Nanobody design against a Paenibacillus thiaminolyticus nuclease-related domain protein

The target is a nuclease-related domain-containing protein from Paenibacillus thiaminolyticus.

Target sequence: MEKLCLHDVRVEYEDYVAQLDFVVISNKFTCILETKKLSGNITIDQDGNFVRTLKNRYGKEYKEGIYSPITQNARHIDIIKYVLSKELKINNMPILSLVVMANPKTIINKYRCPEEIEKSIIKYDQIKVTLAKISE

Starting nanobody, numbered sequentially along the chain: DVQLVESGGGLVQPGGSLRLSCAASGDLSKFYLAGWYRQAPGKQRELVATISSGGSTDYADSVKGRFTISRDNAKNTVYLQMNSLRPEDTAVYYCNAARLQPYGLLDHYWGQGTLVTVSS

The predicted pose of the binder on its target:
């Protein structure tokens, strides 16, 4: 399956503007790839909360919640749907989104993470394998 | 699969406040995202606010600082508190719930809408 990959894409409709890191377009789907570079290790709990684990200057761990990158992607999906529908008359294209953790040192703990959230969050080296699985 | 029923719309003066409610007929906790969209006459439906099952929120720039989304799992209800309303907030407001599927795919379910009019 041939795919077109666009980098650093600006998309707008009406009052909304989105800046997207990568958009992969194929004849079967469109996939938004949003990269996140975060310090600390990430835990995703059974409720879908994203929690970052950091160390203080004494080496003691502490935790803080962060905004869900999946929630942030939902707005970008809406803009893509509008553009496909209005500009290209495409109304049945599946729009997928992946959160890509760009820091190779980040440990992602997905204990009890729901499968749909788990499969939406990947590391950078998993992009090609994941896109191949979606294409099947 | 789920029915969503909005309430709380109406006529309000500029600078006023309204609180929208969206009652779900089923277990709202099974929907990773819940939110509010709006559609003004002649415009496309636009996202206003979303809240994840874990409480993470996102807002359109035009409403940040004025609108607050919240979610009450015990009541299967989503709320939108709208403060400092402006005439450009006039629209039909739709409740939305989205089931997250693998690879970030979202299946959306919609309410019937409630009209908010901001006018002198």

All structures and effects described here are predictions, and none rests on a binding measurement.

Round 1 makes the change L106->E in the nanobody's CDR3, which is computed to be highly unfavorable. The leucine rests against target A74, on a helix, whereas the glutamate variant cannot be placed on the target with confidence. A likely cause is that a carboxylate is costly to bury against a nonpolar side chain. The starting design remains the template, the best design so far, on which each new change is made.

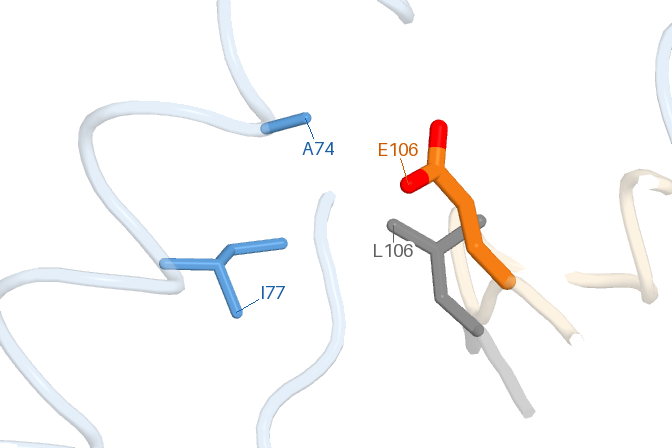
L106->E beside target A74 and I77, with the old side chain in gray, the new one in orange and target residues in blue. The close-ups each come from a single predicted structure, whose polar contacts are dashed; the text follows the consensus of the predictions, so the two can differ.

Round 2 tries P102->D, also in CDR3, and the modelled interaction stays about as strong. The proline lies against target K119. Aspartate keeps that contact and adds a salt bridge to the lysine, but binder S56 leaves target Y67 and the backbone of binder G104 loses its hydrogen bond to target S120. These losses may cancel the gain, and an exposed salt bridge is often worth little in water. The template keeps proline.

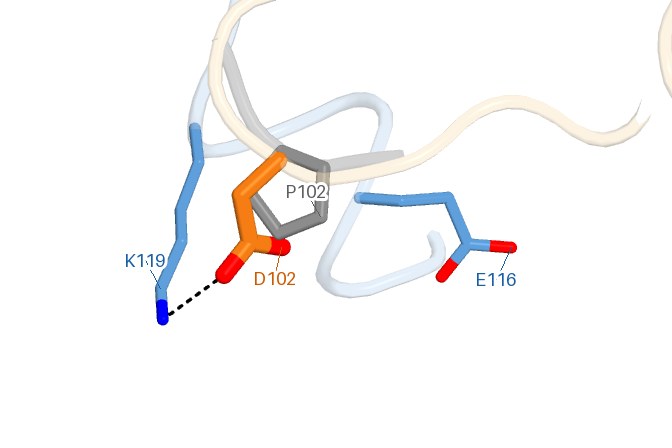
P102->D with target E116 and K119.

In round 3, the CDR3 change G104->T is expected to leave affinity essentially unchanged. The glycine binds through its backbone, to the main chain of target S97 and to target S120. Threonine keeps the S120 bond, trades the main-chain pairing for another hydrogen bond to S97, and fits against target I70, N73 and A74. Elsewhere, binder Y32 gains target T71 while framework Y37 loses target D78. There appears to be room for a small side chain, but with no net benefit the glycine stays.

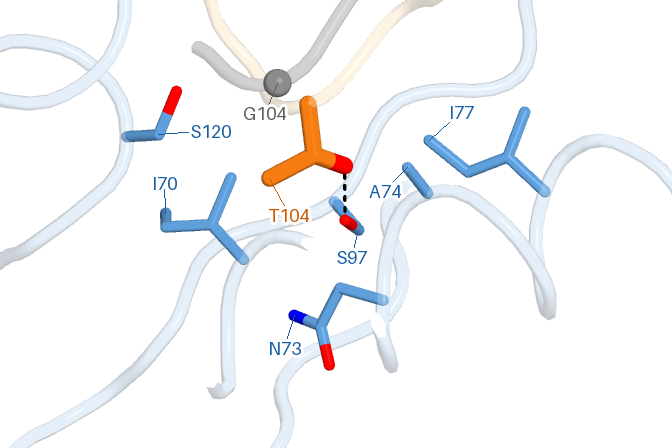
G104->T among target I70, N73, A74, I77, S97 and S120.

Round 4 introduces Q101->R in CDR3, and the modelled interaction gets stronger. The glutamine only grazes target E116 and S120, and the arginine only grazes E116. The nanobody shifts on the target, so that its Y32 leaves target I70 and I117 to pack and hydrogen-bond with T71. Framework Q44 gains a hydrogen bond to target Y82, while Y37 loses its bond to target D78. A positive charge near E116 may help, but no salt bridge appears and the direct contacts do not explain the gain. The R101 design becomes the template.

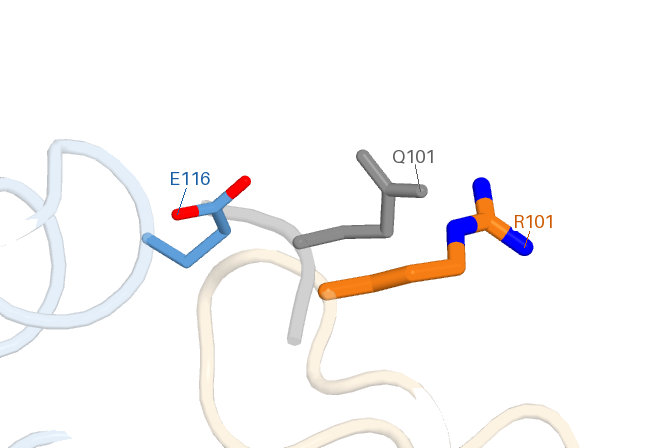
Q101->R next to target E116.

Round 5 tests Y103->W in CDR3, a change expected to reduce affinity sharply. The tyrosine lies against target L96, L98, K119 and I134, while its backbone hydrogen-bonds to S97, on a target strand, and to S120. Tryptophan keeps the main-chain pairing and most of the nonpolar packing, but exchanges K119 for K133 and loses a further bond to S97. Binder H108 also lets go of target D78. The larger indole may sit poorly in a site that suits a single ring, although the contacts change modestly for so large a loss. Y103 is retained.

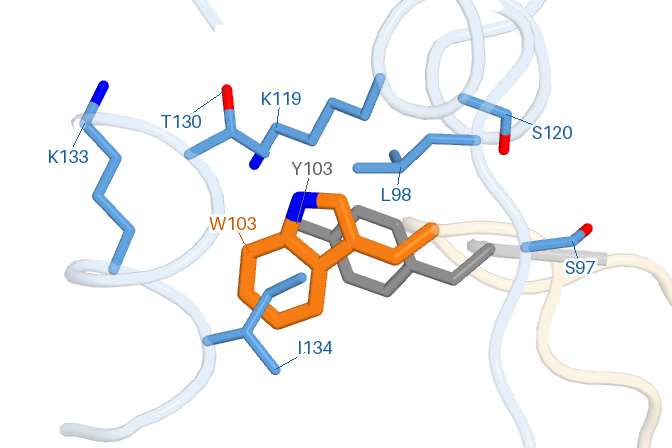
Y103->W with target S97, L98, K119, S120, T130, K133 and I134.

Round 6 moves to CDR1 with Y32->F, and the modelled interaction gets much weaker. In the template, this tyrosine hydrogen-bonds to target S68 and T71 and also packs against T71. Phenylalanine touches target D47, I70 and T71 but has no hydroxyl to make those bonds. This suggests that an aromatic ring here depends on its polar tip, and the change is dropped.

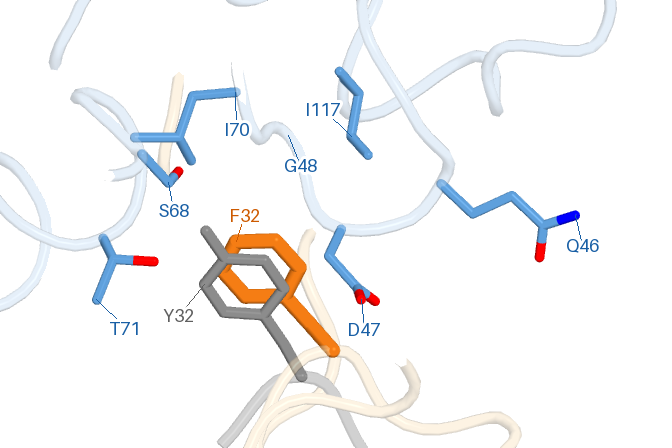
Y32->F near target D47, S68, I70, T71 and I117.

Round 7 brings G104->L, which is computed to be strongly unfavorable. The glycine now sits just within reach of target A74, I77, S97 and S120, and with leucine the prediction settles on no reliable binding mode. Since threonine is tolerated on the earlier template, the likely problem is size: a longer side chain could push CDR3 away from the target strand. The template is unchanged.

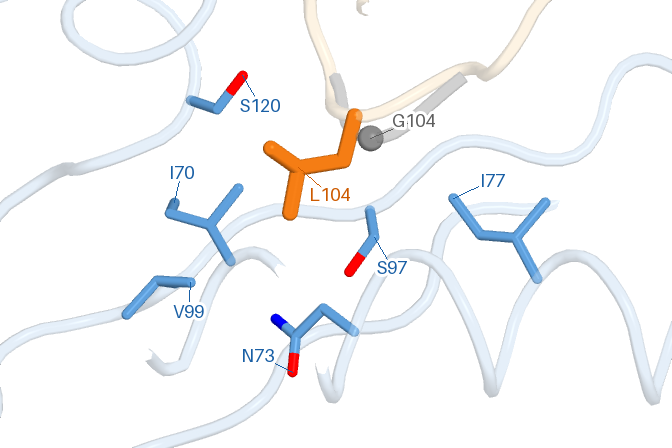
G104->L with target I70, N73, I77, S97, V99 and S120.

With Y32->N in round 8, affinity is expected to fall steeply. No trustworthy complex emerges, so the asparagine's contacts are unknown. Its amide can form hydrogen bonds, but is probably too short to reach target S68 and T71 as tyrosine does, and it offers little nonpolar surface. The tyrosine stays.

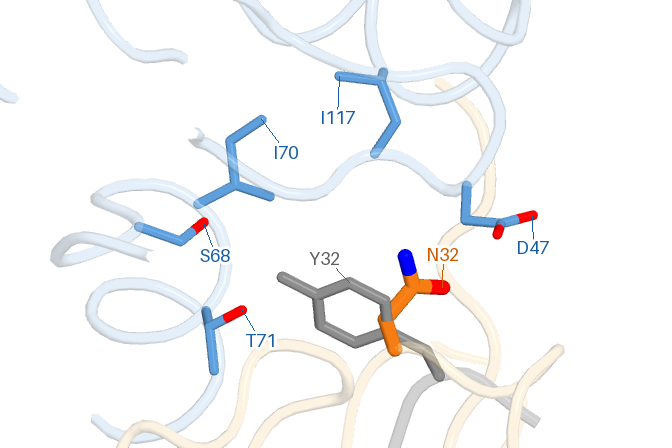
Y32->N near target D47, S68, I70, T71 and I117.

Round 9 tries L106->I, and the modelled interaction weakens greatly. Leucine's contact with target A74 gives way to an uncertain placement of the whole nanobody. Because the two residues are similarly hydrophobic, shape is the more plausible cause. Isoleucine branches next to the backbone, which may crowd the target helix or strain CDR3. It is not adopted.

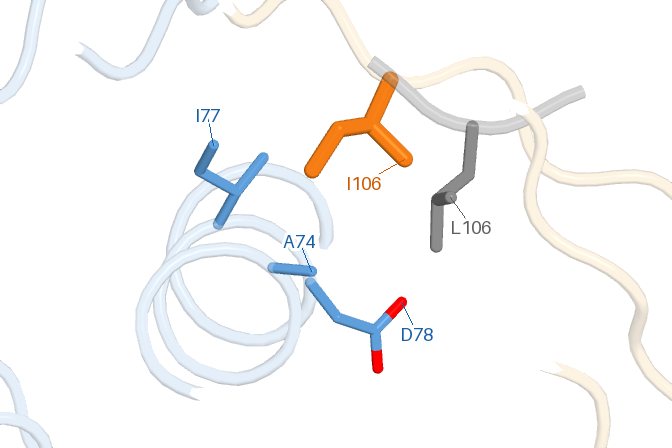
L106->I beside target A74, I77 and D78.

Round 10 tests Y32->I, which is computed to be roughly neutral. Isoleucine gives up the hydrogen bonds to target S68 and T71 and packs on I70 and T71, and the nanobody settles into a different position. Binder L33 gains target A74 and R75, but binder D58 loses its salt bridge to R75 and its bond to target Y67, and binder E46 comes close to the like-charged target E14. Hydrogen bonds at position 32 are thus not indispensable, perhaps because a compact nonpolar residue allows another fit. With nothing gained overall, the template keeps Y32.

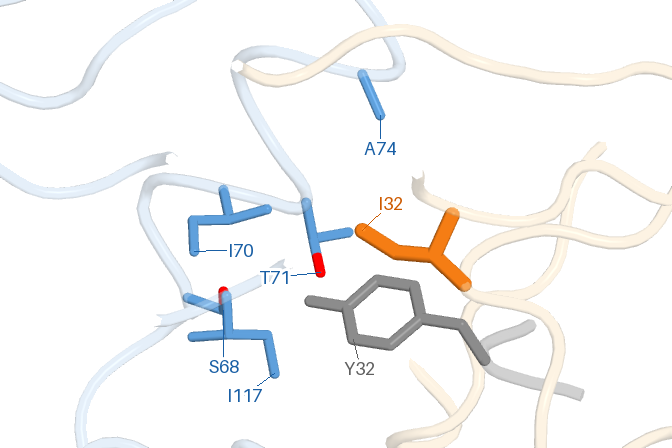
Y32->I with target S68, I70, T71, A74 and I117.

In round 11, the CDR3 change H108->Y is expected to reduce affinity. Both histidine and tyrosine hydrogen-bond to target D78, so the differences lie elsewhere. Binder Y103 loses its packing on target L96 and a backbone bond to S97, binder Y32 moves from target T71 to I70 and I117, and Y37 regains target D78. The larger ring may disturb how CDR3 sits, but these mixed shifts give no clear explanation. H108 is kept.

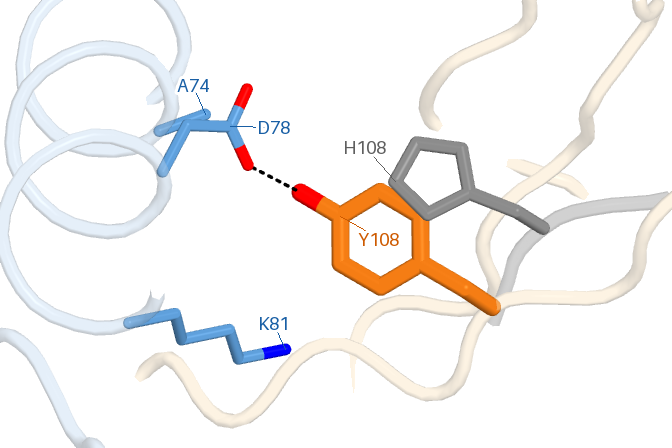
H108->Y near target A74, D78 and K81.

Round 12 makes L100->N in CDR3, and the change is computed to be very unfavorable. The leucine nestles against target I70, E116 and I117, spanning neighboring helices. With asparagine, the model finds no convincing arrangement of the complex. An amide of similar size probably cannot replace a hydrocarbon against the target's isoleucines, so leucine remains.

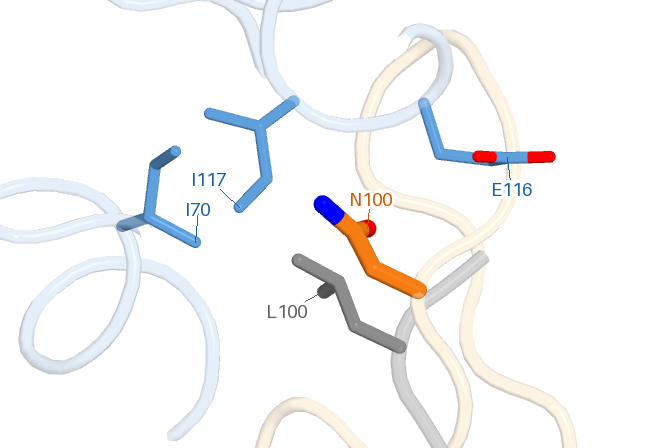
L100->N with target I70, E116 and I117.

Round 13 tries Y103->P, for which the modelled interaction is far weaker. The variant has no dependable docked position. Proline removes the ring that covers target L98 and I134, lacks a backbone NH, and restricts the chain just where it pairs with target S97. Any of these could account for the loss, and the template stands.

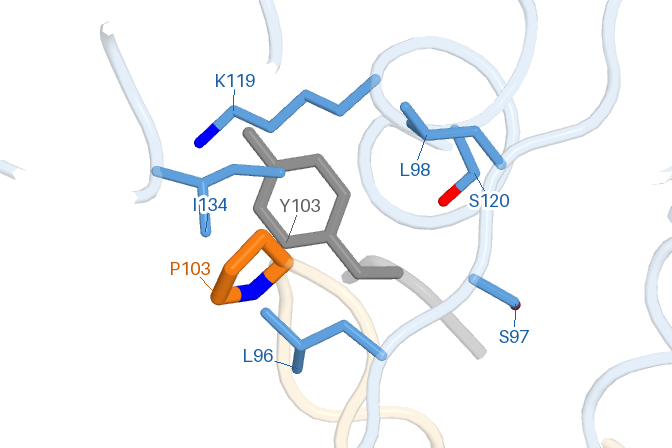
Y103->P laid onto the template's pose, with target L96, S97, L98, K119, S120 and I134.

For round 14 the change is R101->G, and it is expected to lower affinity. Glycine, like arginine, makes only marginal contact with target E116, but the neighboring binder P102 loses its packing on E116 and K119. Position 101 may therefore act indirectly, with glycine loosening the loop as well as removing a positive charge. Arginine stays in the template.

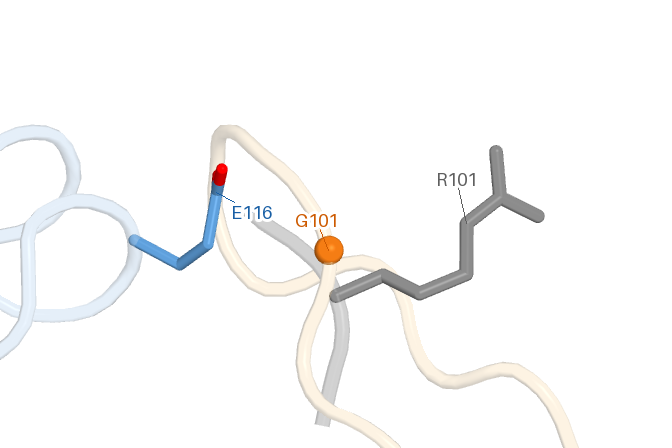
R101->G next to target E116.

Round 15 tests L106->F, which is computed to be favorable. Where leucine packs only on target A74, phenylalanine also reaches I77 on the same helix. Binder G104 recovers its main-chain pairing with target S97, and Y32 regains target I70. Binder Y103 picks up target T130 while giving up L96 and some backbone bonds. Taken with the glutamate and isoleucine results, this suggests a site that suits a broad nonpolar side chain with no branch next to the backbone. The design with R101 and F106 becomes the template.

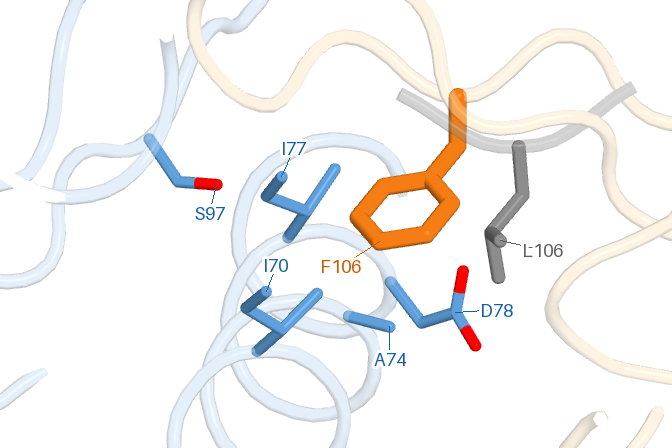
L106->F among target I70, A74, I77, D78 and S97.

Round 16 makes L33->K in CDR1, and a large drop in affinity is expected. The leucine lightly touches target T71 and A74, and lysine brushes only A74. Although binder Y32 gains contacts with target D47 and T71, other parts of the interface come apart: binder Q44 loses its bond to target Y82, L47 leaves target R75, and S53 loses the backbone of target D47. A charge in this sheltered spot, near the positive R75, may unsettle the fit. L33 is kept.

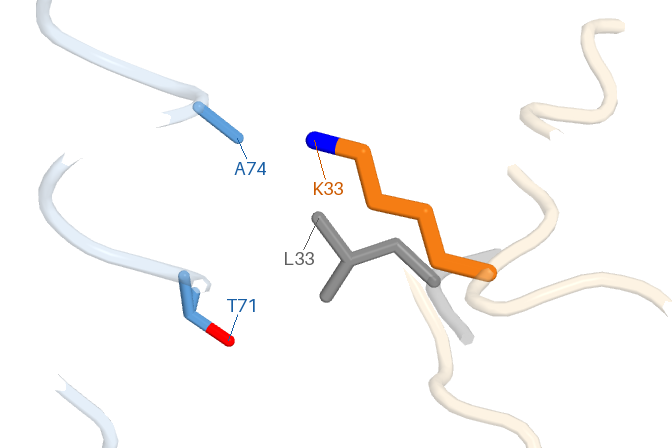
L33->K beside target T71 and A74.

Round 17 applies Y32->F to the template carrying F106, and the modelled interaction gets weaker. Here the tyrosine hydrogen-bonds to target S68 and packs on I70 and I117, whereas phenylalanine holds only I70. The penalty is smaller than in round 6, but again suggests that the hydroxyl helps seat the ring. The change is not carried forward.

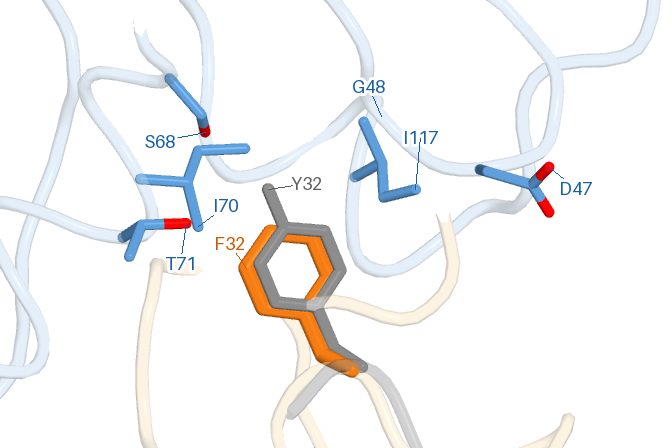
Y32->F near target D47, G48, S68, I70, T71 and I117.

The best design overall carries Q101->R + L106->F. Its computed interaction is much stronger than that of the starting nanobody, and the predicted interface is of moderate confidence.

Final sequence: DVQLVESGGGLVQPGGSLRLSCAASGDLSKFYLAGWYRQAPGKQRELVATISSGGSTDYADSVKGRFTISRDNAKNTVYLQMNSLRPEDTAVYYCNAARLRPYGLFDHYWGQGTLVTVSS

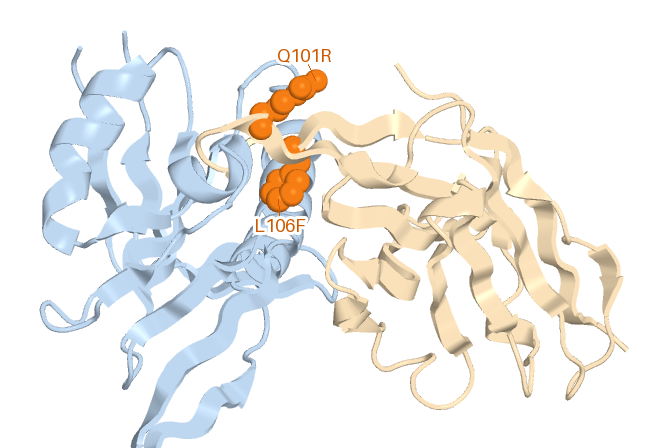
The final complex, with the target in pale blue, the nanobody in pale orange and the side chains that differ from the start as orange spheres.

On this target, the predictions favor a CDR3 that pairs its backbone with the target strand at S97 and covers the nonpolar surface around it. Binder position 100 is best served by leucine against target I70 and I117, position 103 by tyrosine over target L98, K119, T130 and I134, and position 106 by phenylalanine on target A74 and I77. Position 104 should stay small, as glycine or threonine. Arginine is preferred at 101 despite its slight contact, histidine is preferred to tyrosine at 108, and 102 accepts proline or aspartate. In CDR1, the models favor tyrosine at 32, bonded to target S68, with isoleucine a comparable alternative in a shifted pose. Binder Y37, Q44, L47, S53 and L105 complete the interface at target D78, Y82, R75, D47 and L96 respectively, though none is varied here.

The predictions argue against charged or polar replacements for the nonpolar residues at binder positions 33, 100 and 106, and against isoleucine at 106. They also disfavor a long side chain at 104, tryptophan or proline at 103, glycine at 101, and phenylalanine or asparagine at 32.